# A nanobody against a NIPSNAP family protein, substitution by substitution

The landmark of this site is a tryptophan on one of the target's helices, with glutamates nearby and a β-sheet alongside. The target is a NIPSNAP family protein from Actinomycetes, possibly just one domain of it.

Target sequence: MFYEIRRENGFPGKGDDLARSMADQVIPVHEANGMTVLGSFRIPDEDAVVWIRRFTSVAEKVEILEAVHESAEWQGIEEAVAGVVKNSETTRLEALPGSALQ

Starting nanobody: QVQLQESGGGLVQAGGSLRLSCAASGRDISTHDTGWFRQAPGKEREFVAAIYWYFDLPNYADSVKGRFTISRDNAKNTVYLQMNSLKPEDTAVYYCAAQAGRSKSRRYGYWGQGTQVTVSS

Folding the sequences together gives this model.
Amino acid sequence: MFYEIRRENGFPGKGDDLARSMADQVIPVHEANGMTVLGSFRIPDEDAVVWIRRFTSVAEKVEILEAVHESAEWQGIEEAVAGVVKNSETTRLEALPGSALQ
Amino acid sequence: QVQLQESGGGLVQAGGSLRLSCAASGRDISTHDTGWFRQAPGKEREFVAAIYWYFDLPNYADSVKGRFTISRDNAKNTVYLQMNSLKPEDTAVYYCAAQAGRSKSRRYGYWGQGTQVTVSS
């Protein structure tokens, strides 16, 4: 089991649009395809959103992302997402001993 | 505008390995789909591997799956194709390509000049 923290960097001035797209479209599509999303956050004073995901294995992550990529829901929002997301960064995380999230 | 330059091709024995590089300029490689295609003499250009711009998820043609690995180095604005267990049927000109748009249905609009890979038995 591992976690990911993912930062979505929006185009300049698009932070509010990015946050709406993430909350209303992107994250729900991922959840509908089986992703466990622990939280999502707007970074104040930046055009950026951070969200935290949990996976049981790399194989599960691949299966979920393939399902999202092939879904009609993703195809229907892909252009809108491309208009607000400039690029993204993902960092893999493993729980420390004693972490409340294991 | 966007330019792509391949390198790393050459002659190699069957079973050997090569690593191709694609240096991009005029655009951040991480913002659009980038991948590799190949064309053998007398055949149509075929898909080899790509990285989708939004997911950290590579995609491979069945004929290379398990033998080839695509990766990118954003700091160097470069995409790589590690080719292991090479076979004579992998002989082709390998092209780096990038999509002009950011949706799955967009065509690959930018192409490098190609690098020759020749696998001898």

Every structure here is a prediction, and every verdict on binding is computed from those structures, not measured. Numbering is sequential along each chain, with no antibody scheme. Substitutions are always in the binder, and the residues they contact are the target's. Each mutant is made from, and compared with, the best design so far, called the parent.

## The CDR2 aromatics and their surroundings

The first mutant pairs Trp53Leu with Lys104Leu. Trp53, in CDR2, rests on the target's Ala82 and Val85, while the backbone of Lys104, in CDR3, hydrogen-bonds to Glu78. With these substitutions, affinity will probably drop sharply. No reliable complex emerges. Leucine can still make a backbone bond, so the lost indole or the lost positive charge near an acidic helix is the likelier cause.

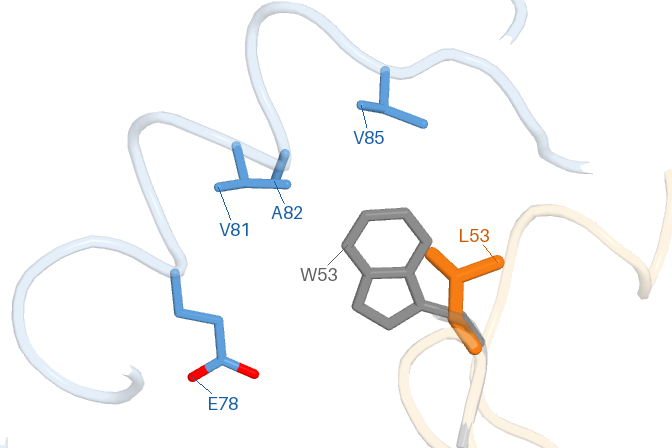
Trp53Leu overlaid on the parent's pose near Glu78, Val81, Ala82 and Val85, with the old side chain gray, the new one orange and target residues blue. Dashes in these pictures mark polar contacts in a single prediction; the discussion ignores those that don't recur across predictions.

Next come Thr31Val, Tyr52Asn and Tyr54Leu. Thr31, in CDR1, grazes the target's Lys86. Tyr52 lies against His69 and hydrogen-bonds to Glu78 and the landmark Trp74. Tyr54 sits among Arg6, Glu8, Val26, Trp74, Val81 and Val85, bonding to Glu8 and, through its backbone, to Arg6. The trio may make the binder far weaker. The model cannot place it confidently, plausibly because two well-connected rings disappear together.

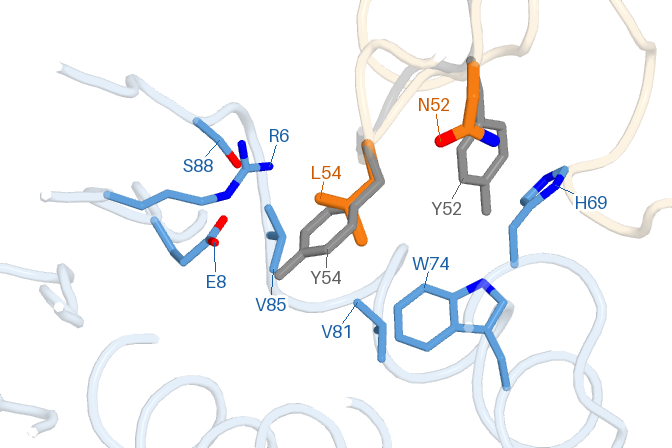
Tyr54Leu and Tyr52Asn, with target Arg6, Glu8, His69 and Trp74.

Phe55Tyr and Leu57Ile are conservative substitutions in CDR2. Phe55 nestles against the target's Leu65, Val68, His69 and Trp74, and Leu57 covers Leu65 and Glu66. This mutant is predicted to bind less tightly than the parent. Both positions keep their partners, and Tyr55 adds a hydrogen bond to His30, so the contacts don't explain the loss. Burying a hydroxyl may cost more than that bond repays.

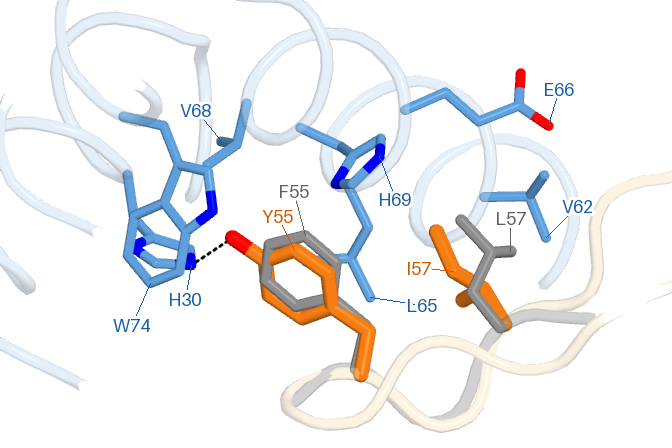
Phe55Tyr and Leu57Ile, with target His30, Leu65, Glu66 and Trp74.

Tyr52His, Tyr54Gln and Leu57Met replace the ring on the target's His69, the ring reaching Glu8, and the leucine on Leu65. Predicted affinity falls steeply, and no dependable pose is found. Glutamine can hydrogen-bond, but it lacks the broad flat face that Tyr54 offers its nonpolar neighbours.

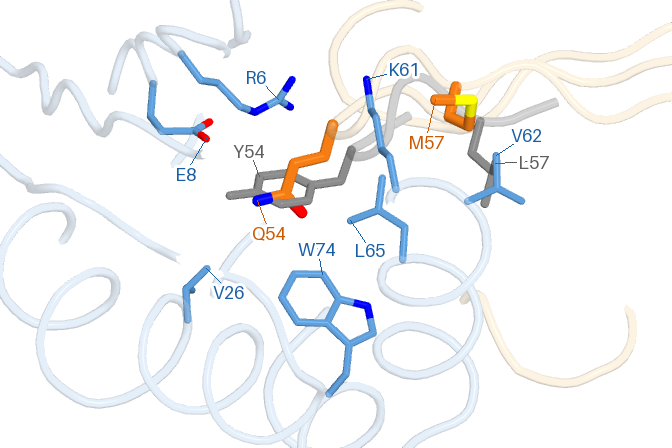
Tyr54Gln and Leu57Met, with target Arg6, Glu8, Leu65 and Trp74.

Tyr52His returns with Leu57Tyr, at the positions facing the target's His69 and its Leu65 and Glu66. Swapped into the parent, the pair leaves predicted binding about the same, and the parent stays. His52 loses the bonds to Trp74 and Glu78, but both new residues hydrogen-bond to His69, and Tyr57 keeps the leucine's packing. The binder's Asp56 gains salt bridges to the target's Arg53 and Lys61, though it also nears Glu4. Histidine is thus tolerable here, which casts suspicion on Tyr54Gln in the previous mutant.

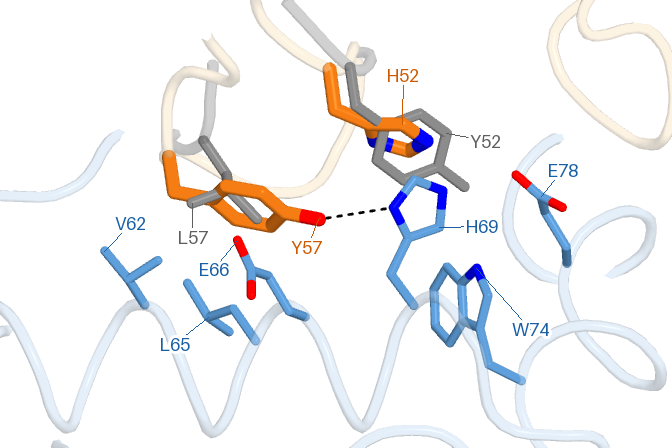
Leu57Tyr and Tyr52His, with target Leu65, Glu66, His69 and Glu78.

## The pocket between sheet and helices

Asp28Tyr and Ser30Asp change CDR1 residues that only brush the target's Asn87, while Tyr54Arg changes the ring between Glu8 and Trp74. With these in place, modelled binding is much weaker. No convincing pose remains. Arginine might pair with Glu8, but it would also bring positive charge close to the target's Arg6.

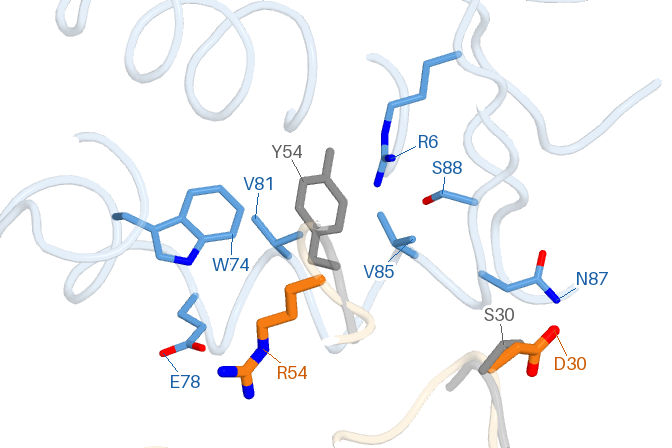
Tyr54Arg and Ser30Asp overlaid on the parent's pose, near target Arg6, Trp74 and Asn87.

Tyr54Asn is combined with Arg102Ser and Ser103Ala in CDR3. Besides the pocket tyrosine, this replaces Arg102, which hydrogen-bonds to the target's backbone at Ala82, Val85 and Lys86, and Ser103, which leans on Glu78. Affinity will probably decrease a great deal. The binder finds no settled position. Asparagine looks too short and polar for the pocket, although the CDR3 substitutions could contribute.

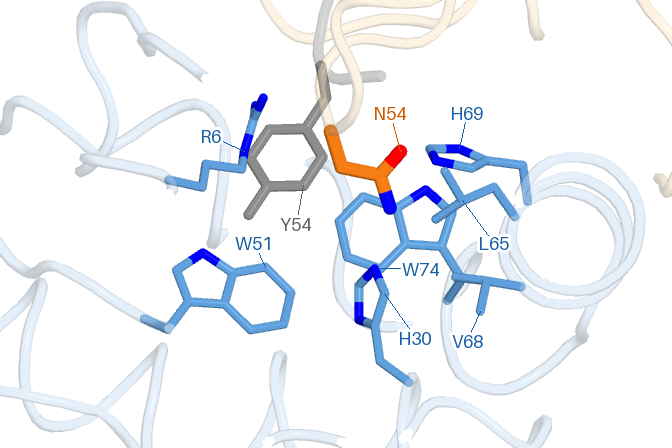
Tyr54Asn, with target Arg6, His30, Trp51 and Trp74.

Tyr52Arg, Tyr54Glu and Phe55Leu replace all the rings that touch the target's Trp74. They may leave the binder far less potent, and the predicted pose is unreliable. Much aromatic surface is gone, and a glutamate at 54 would probably face the like charge of Glu8.

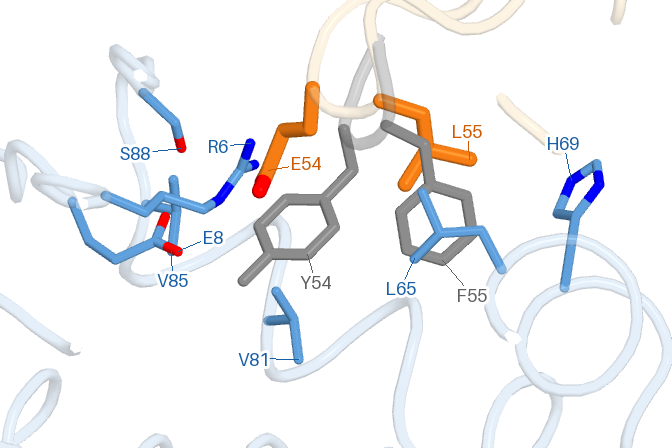
Tyr54Glu and Phe55Leu overlaid on the parent's pose, near target Arg6, Glu8, Leu65 and His69.

Trp53Tyr, Phe55Tyr and Arg102Gln alter the ring on the target's Ala82 and Val85, the ring beside Val68, and the arginine that holds the target's backbone. The mutant is expected to bind much less tightly, with no trustworthy complex to inspect. Tyr54 is intact and the rings are still rings, so aromatic character alone seems insufficient. Blame cannot be divided among the three.

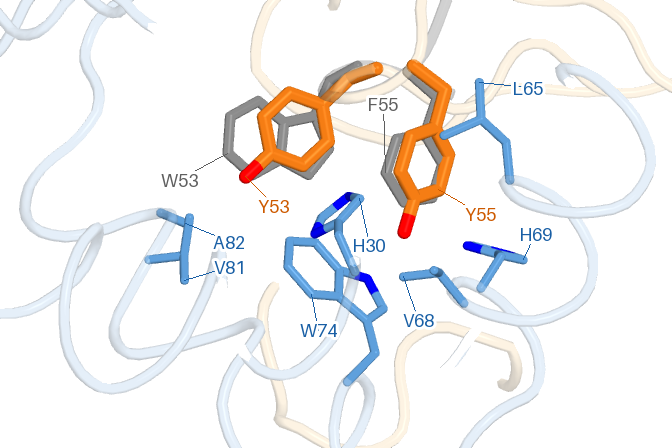
Phe55Tyr and Trp53Tyr, with target His30, Leu65, Trp74 and Ala82.

Tyr54Trp enlarges the ring bonded to the target's Glu8, and Phe55Leu shrinks its neighbour on Val68 and Trp74. Computed affinity falls a long way. Trp54 keeps the backbone bond to Arg6 but hydrogen-bonds to His30 instead of Glu8, and Leu55 reaches only Leu65 and His69. The pose shifts, taking binder Leu57 off Glu66 and Arg102 off Ala82. The pocket appears sensitive to shape as well as hydrophobicity.

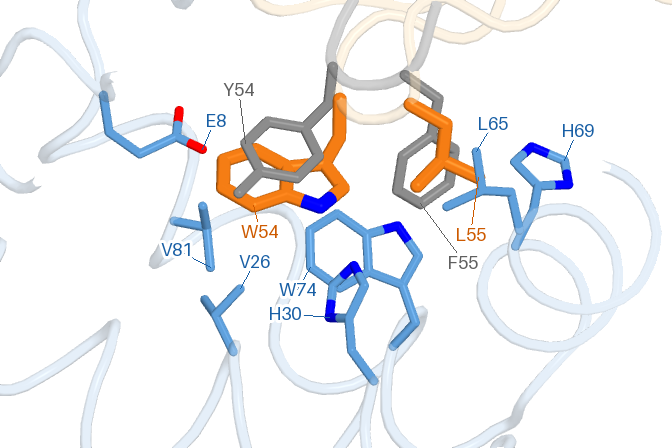
Tyr54Trp and Phe55Leu, with target Glu8, His30, Leu65 and Trp74.

## CDR3 and the acidic helix face

Leu57Ile reappears, now with Arg102Gly. The leucine lies on the target's Leu65 and Glu66, and the arginine bonds to the backbone around Ala82. Together they boost predicted binding, and this mutant becomes the parent. Ile57 adds Val62 to its contacts, while Gly102 has no steady partner. The binder shifts: its Thr31 meets Ala82, its Asp33 bonds to His69 while approaching Glu78, and its Trp53 leaves Val85. Since Ile57 also appeared in a weaker mutant, the glycine may be what permits a better seating.

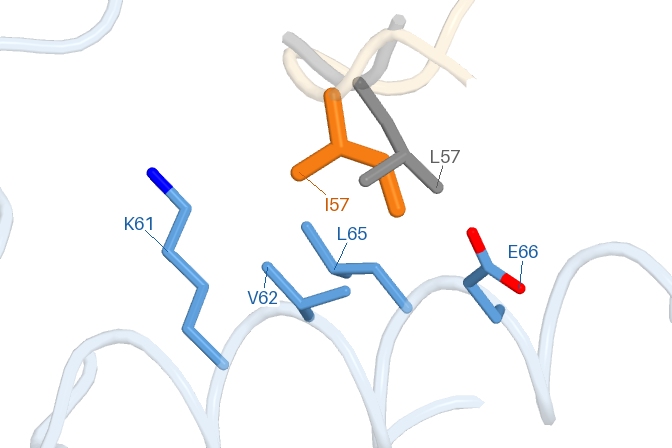
Leu57Ile, with target Lys61, Val62, Leu65 and Glu66.

Tyr54Lys comes with Arg107His. The tyrosine still bonds to the target's Glu8, and Arg107 now hydrogen-bonds to His69 and forms a salt bridge with Glu70. With both in place, expected binding is far weaker, and no credible pose results. Lysine would put a charge among nonpolar residues and near Arg6, while a mostly neutral histidine is unlikely to maintain the bridge.

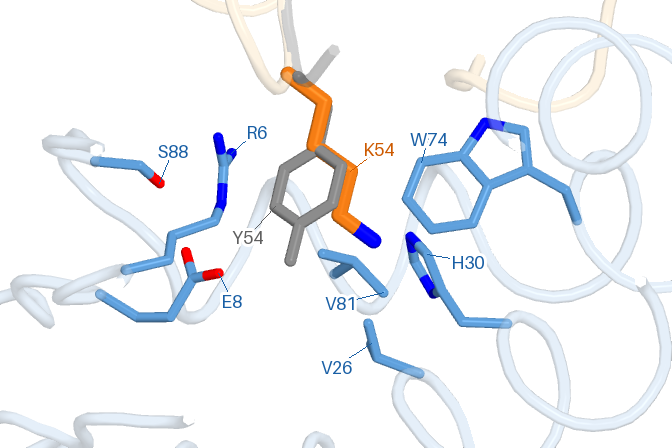
Tyr54Lys overlaid on the parent's pose, near target Arg6, Glu8, Val26 and Trp74.

Gln99Arg, Gly101Pro and Ser105Pro all lie in CDR3. Gln99 hydrogen-bonds to the target's Glu78, and the other two make no lasting contact. Affinity will probably increase, so all three are carried forward. Arg99 forms a salt bridge with Glu78, Pro101 rests on Glu78 and Ala82, and Pro105 on Glu70. The backbone of binder Gly102 also bonds to Glu78. Charge pairing and a stiffer loop are both plausible reasons, though neither is isolated.

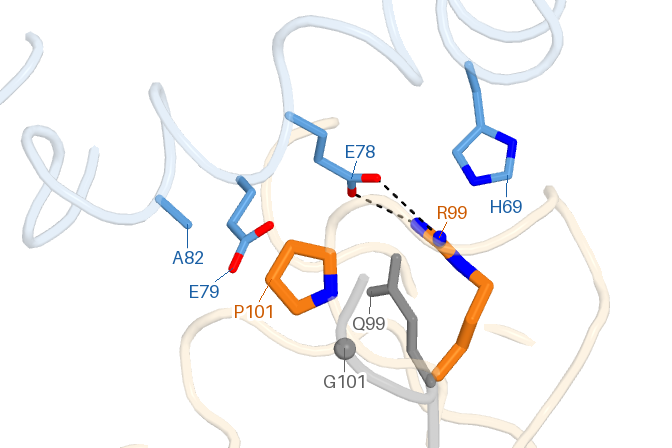
Gln99Arg and Gly101Pro, with target His69, Glu78, Glu79 and Ala82.

Tyr54Met, Phe55Tyr and Ile57Met change the pocket tyrosine, the ring beside the target's Val68, and the residue on Val62 and Leu65. They may render the binder much less potent. Met54 keeps the backbone bond to Arg6 but loses Glu8 and Val26. Tyr55 bonds to His30 and packs only on Leu65, while Met57 retains its partners and binder Trp53 regains Val85. The thinner contacts at 54 and 55 are the likely trouble.

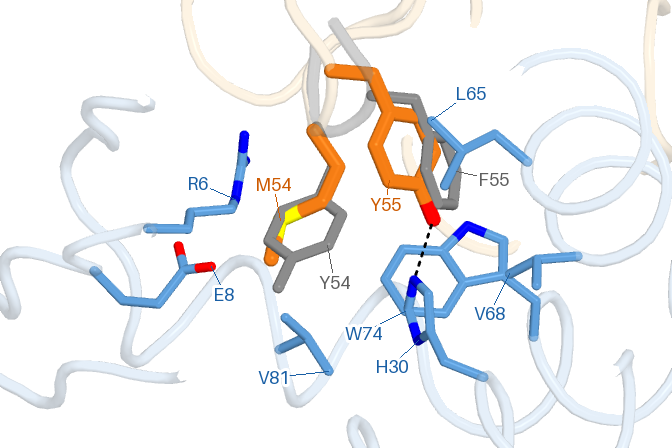
Tyr54Met and Phe55Tyr, with target Arg6, Glu8, His30 and Trp74.

Asp33Ser and Tyr52Phe involve residues that both meet the target's His69, Asp33 by a hydrogen bond close to Glu78 and Tyr52 by packing. The mutant is predicted to bind far less tightly. Ser33 makes no stable contact, Phe52 stays on His69, binder Pro105 moves from Glu70 to Gln75, and binder Ser30 bonds to the Lys86 backbone. The Asp33 bond may be worth more than its charge repulsion costs, although the missing tyrosine hydroxyl could also matter.

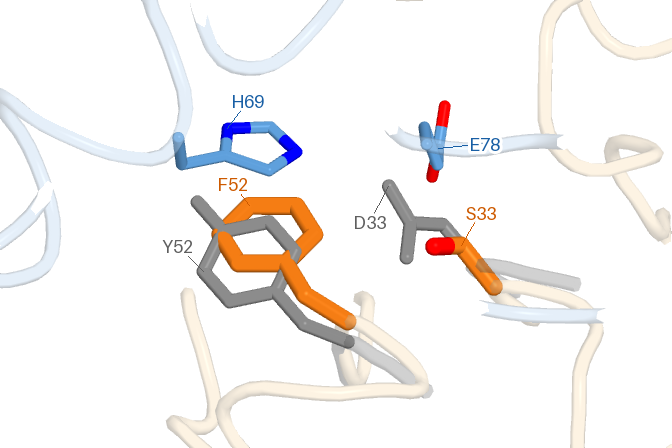
Tyr52Phe and Asp33Ser, with target His69 and Glu78.

## The patch around Val62 and Leu65

Phe55Thr, Asp56Gly and Ile57Asn rewrite a stretch of CDR2. Phe55 spans the target's Leu65 to Trp74, Asp56 pairs with Lys61 near Glu4, and Ile57 covers Val62 and Leu65. Predicted affinity falls. Thr55 keeps only Leu65, Asn57 hardly reaches it, and Gly56 has no partner. Binder Asp33 loses His69, and Pro105 trades Glu70 for Gln75. Small or polar residues probably leave this hydrophobic patch poorly covered.

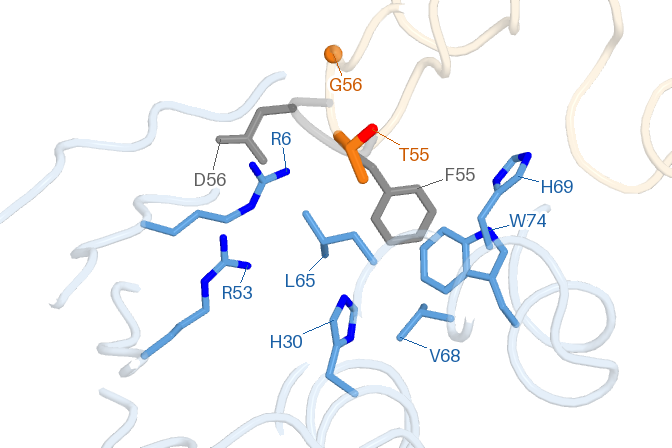
Phe55Thr and Asp56Gly, with target Arg53, Leu65, Val68 and Trp74.

Thr31Gly, Ile57Arg and Arg106Pro replace contacts with the target's Ala82, its Val62 and Leu65, and its Glu70, respectively. Introduced into the parent, they impair modelled binding. Gly31 loses contact, Arg57 keeps only Val62, and Pro106 merely skims Gln75 where the arginine made a salt bridge. Binder Asp33 also loses His69, and Tyr54 loses Val26 and Val85, suggesting that the whole interface loosens.

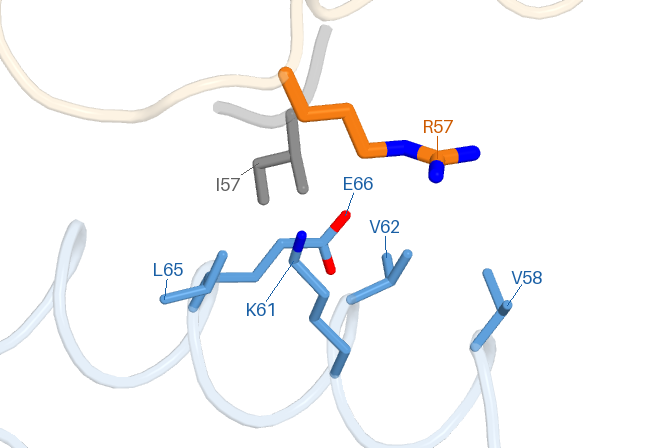
Ile57Arg, with target Lys61, Val62, Leu65 and Glu66.

Thr31Asn, Ile57Phe and Pro58Thr change the residue on the target's Ala82, the one on Val62 and Leu65, and a proline with no regular partner. With these in place, predicted binding is stronger, making this the new parent. Asn31 stays on Ala82, Thr58 remains free, and Phe57 extends the packing to Glu66. The broader ring is the visible difference, but removing the proline could also help the loop settle.

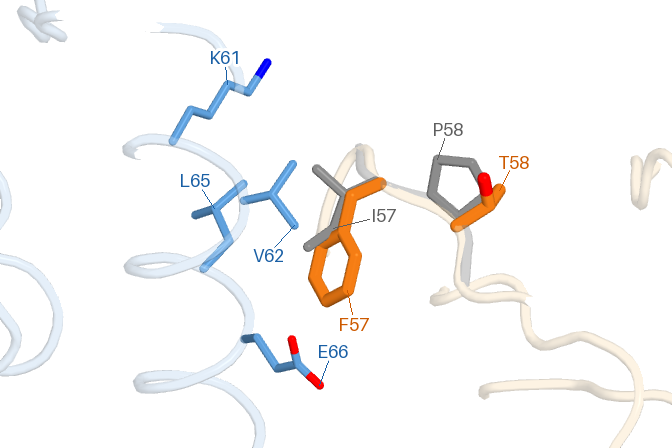
Ile57Phe and Pro58Thr, with target Lys61, Val62, Leu65 and Glu66.

Phe55Val, Arg99Lys and Arg106Glu alter the ring beside the target's Val68, the salt bridge to Glu78, and an arginine now bridging Glu66 and Glu70. Affinity will probably decrease. Lys99 preserves its bridge, but Val55 loses Val68 and Glu106 has no steady contact. Binder Asp56 gains bridges to the target's Arg6 and Arg53, and Phe57 reaches His69, without making up the difference. Reversing a charge beside glutamates and shrinking the ring are both likely costs.

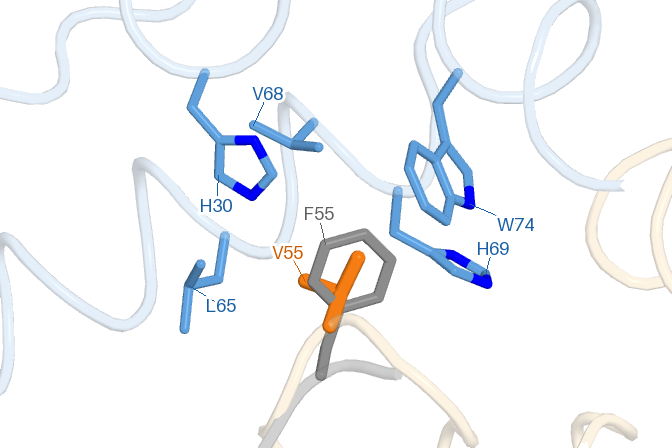
Phe55Val, with target Leu65, Val68, His69 and Trp74.

## What this target wants

The best design is the last parent, carrying Thr31Asn, Leu57Phe, Pro58Thr, Gln99Arg, Gly101Pro, Arg102Gly and Ser105Pro. It is predicted to bind far better than the starting nanobody, with a confidently modelled interface.

Final sequence: QVQLQESGGGLVQAGGSLRLSCAASGRDISNHDTGWFRQAPGKEREFVAAIYWYFDFTNYADSVKGRFTISRDNAKNTVYLQMNSLKPEDTAVYYCAARAPGSKPRRYGYWGQGTQVTVSS

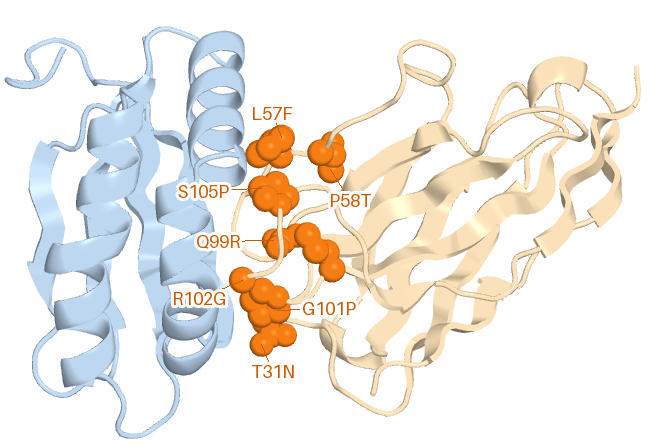
The final complex, with the target pale blue, the binder pale orange and side chains that differ from the start as orange spheres.

The predictions favor an aromatic CDR2 core: Tyr54 reaching the target's Arg6, Glu8 and Trp74, and Phe55 against Leu65, Val68 and His69. Every mutant that changes either fares worse, although none changes one alone. Binder Trp53 also looks worth keeping, on similar but thinner evidence. Position 57 is more permissive, with a hydrophobic or aromatic side chain suiting the target's Val62 and Leu65. Against the target's His69, the models favor Asp33 together with a polar ring at 52.

Around this core, they favor arginines at binder positions 99 and 106, facing the target's Glu78, Glu66 and Glu70, in a CDR3 with prolines at 101 and 105 and glycine at 102. On these predictions, avoid charged, smaller or bulkier replacements at 54, a hydroxyl or a smaller side chain at 55, asparagine or arginine at 57, and giving up the positive charges that face the target's glutamates.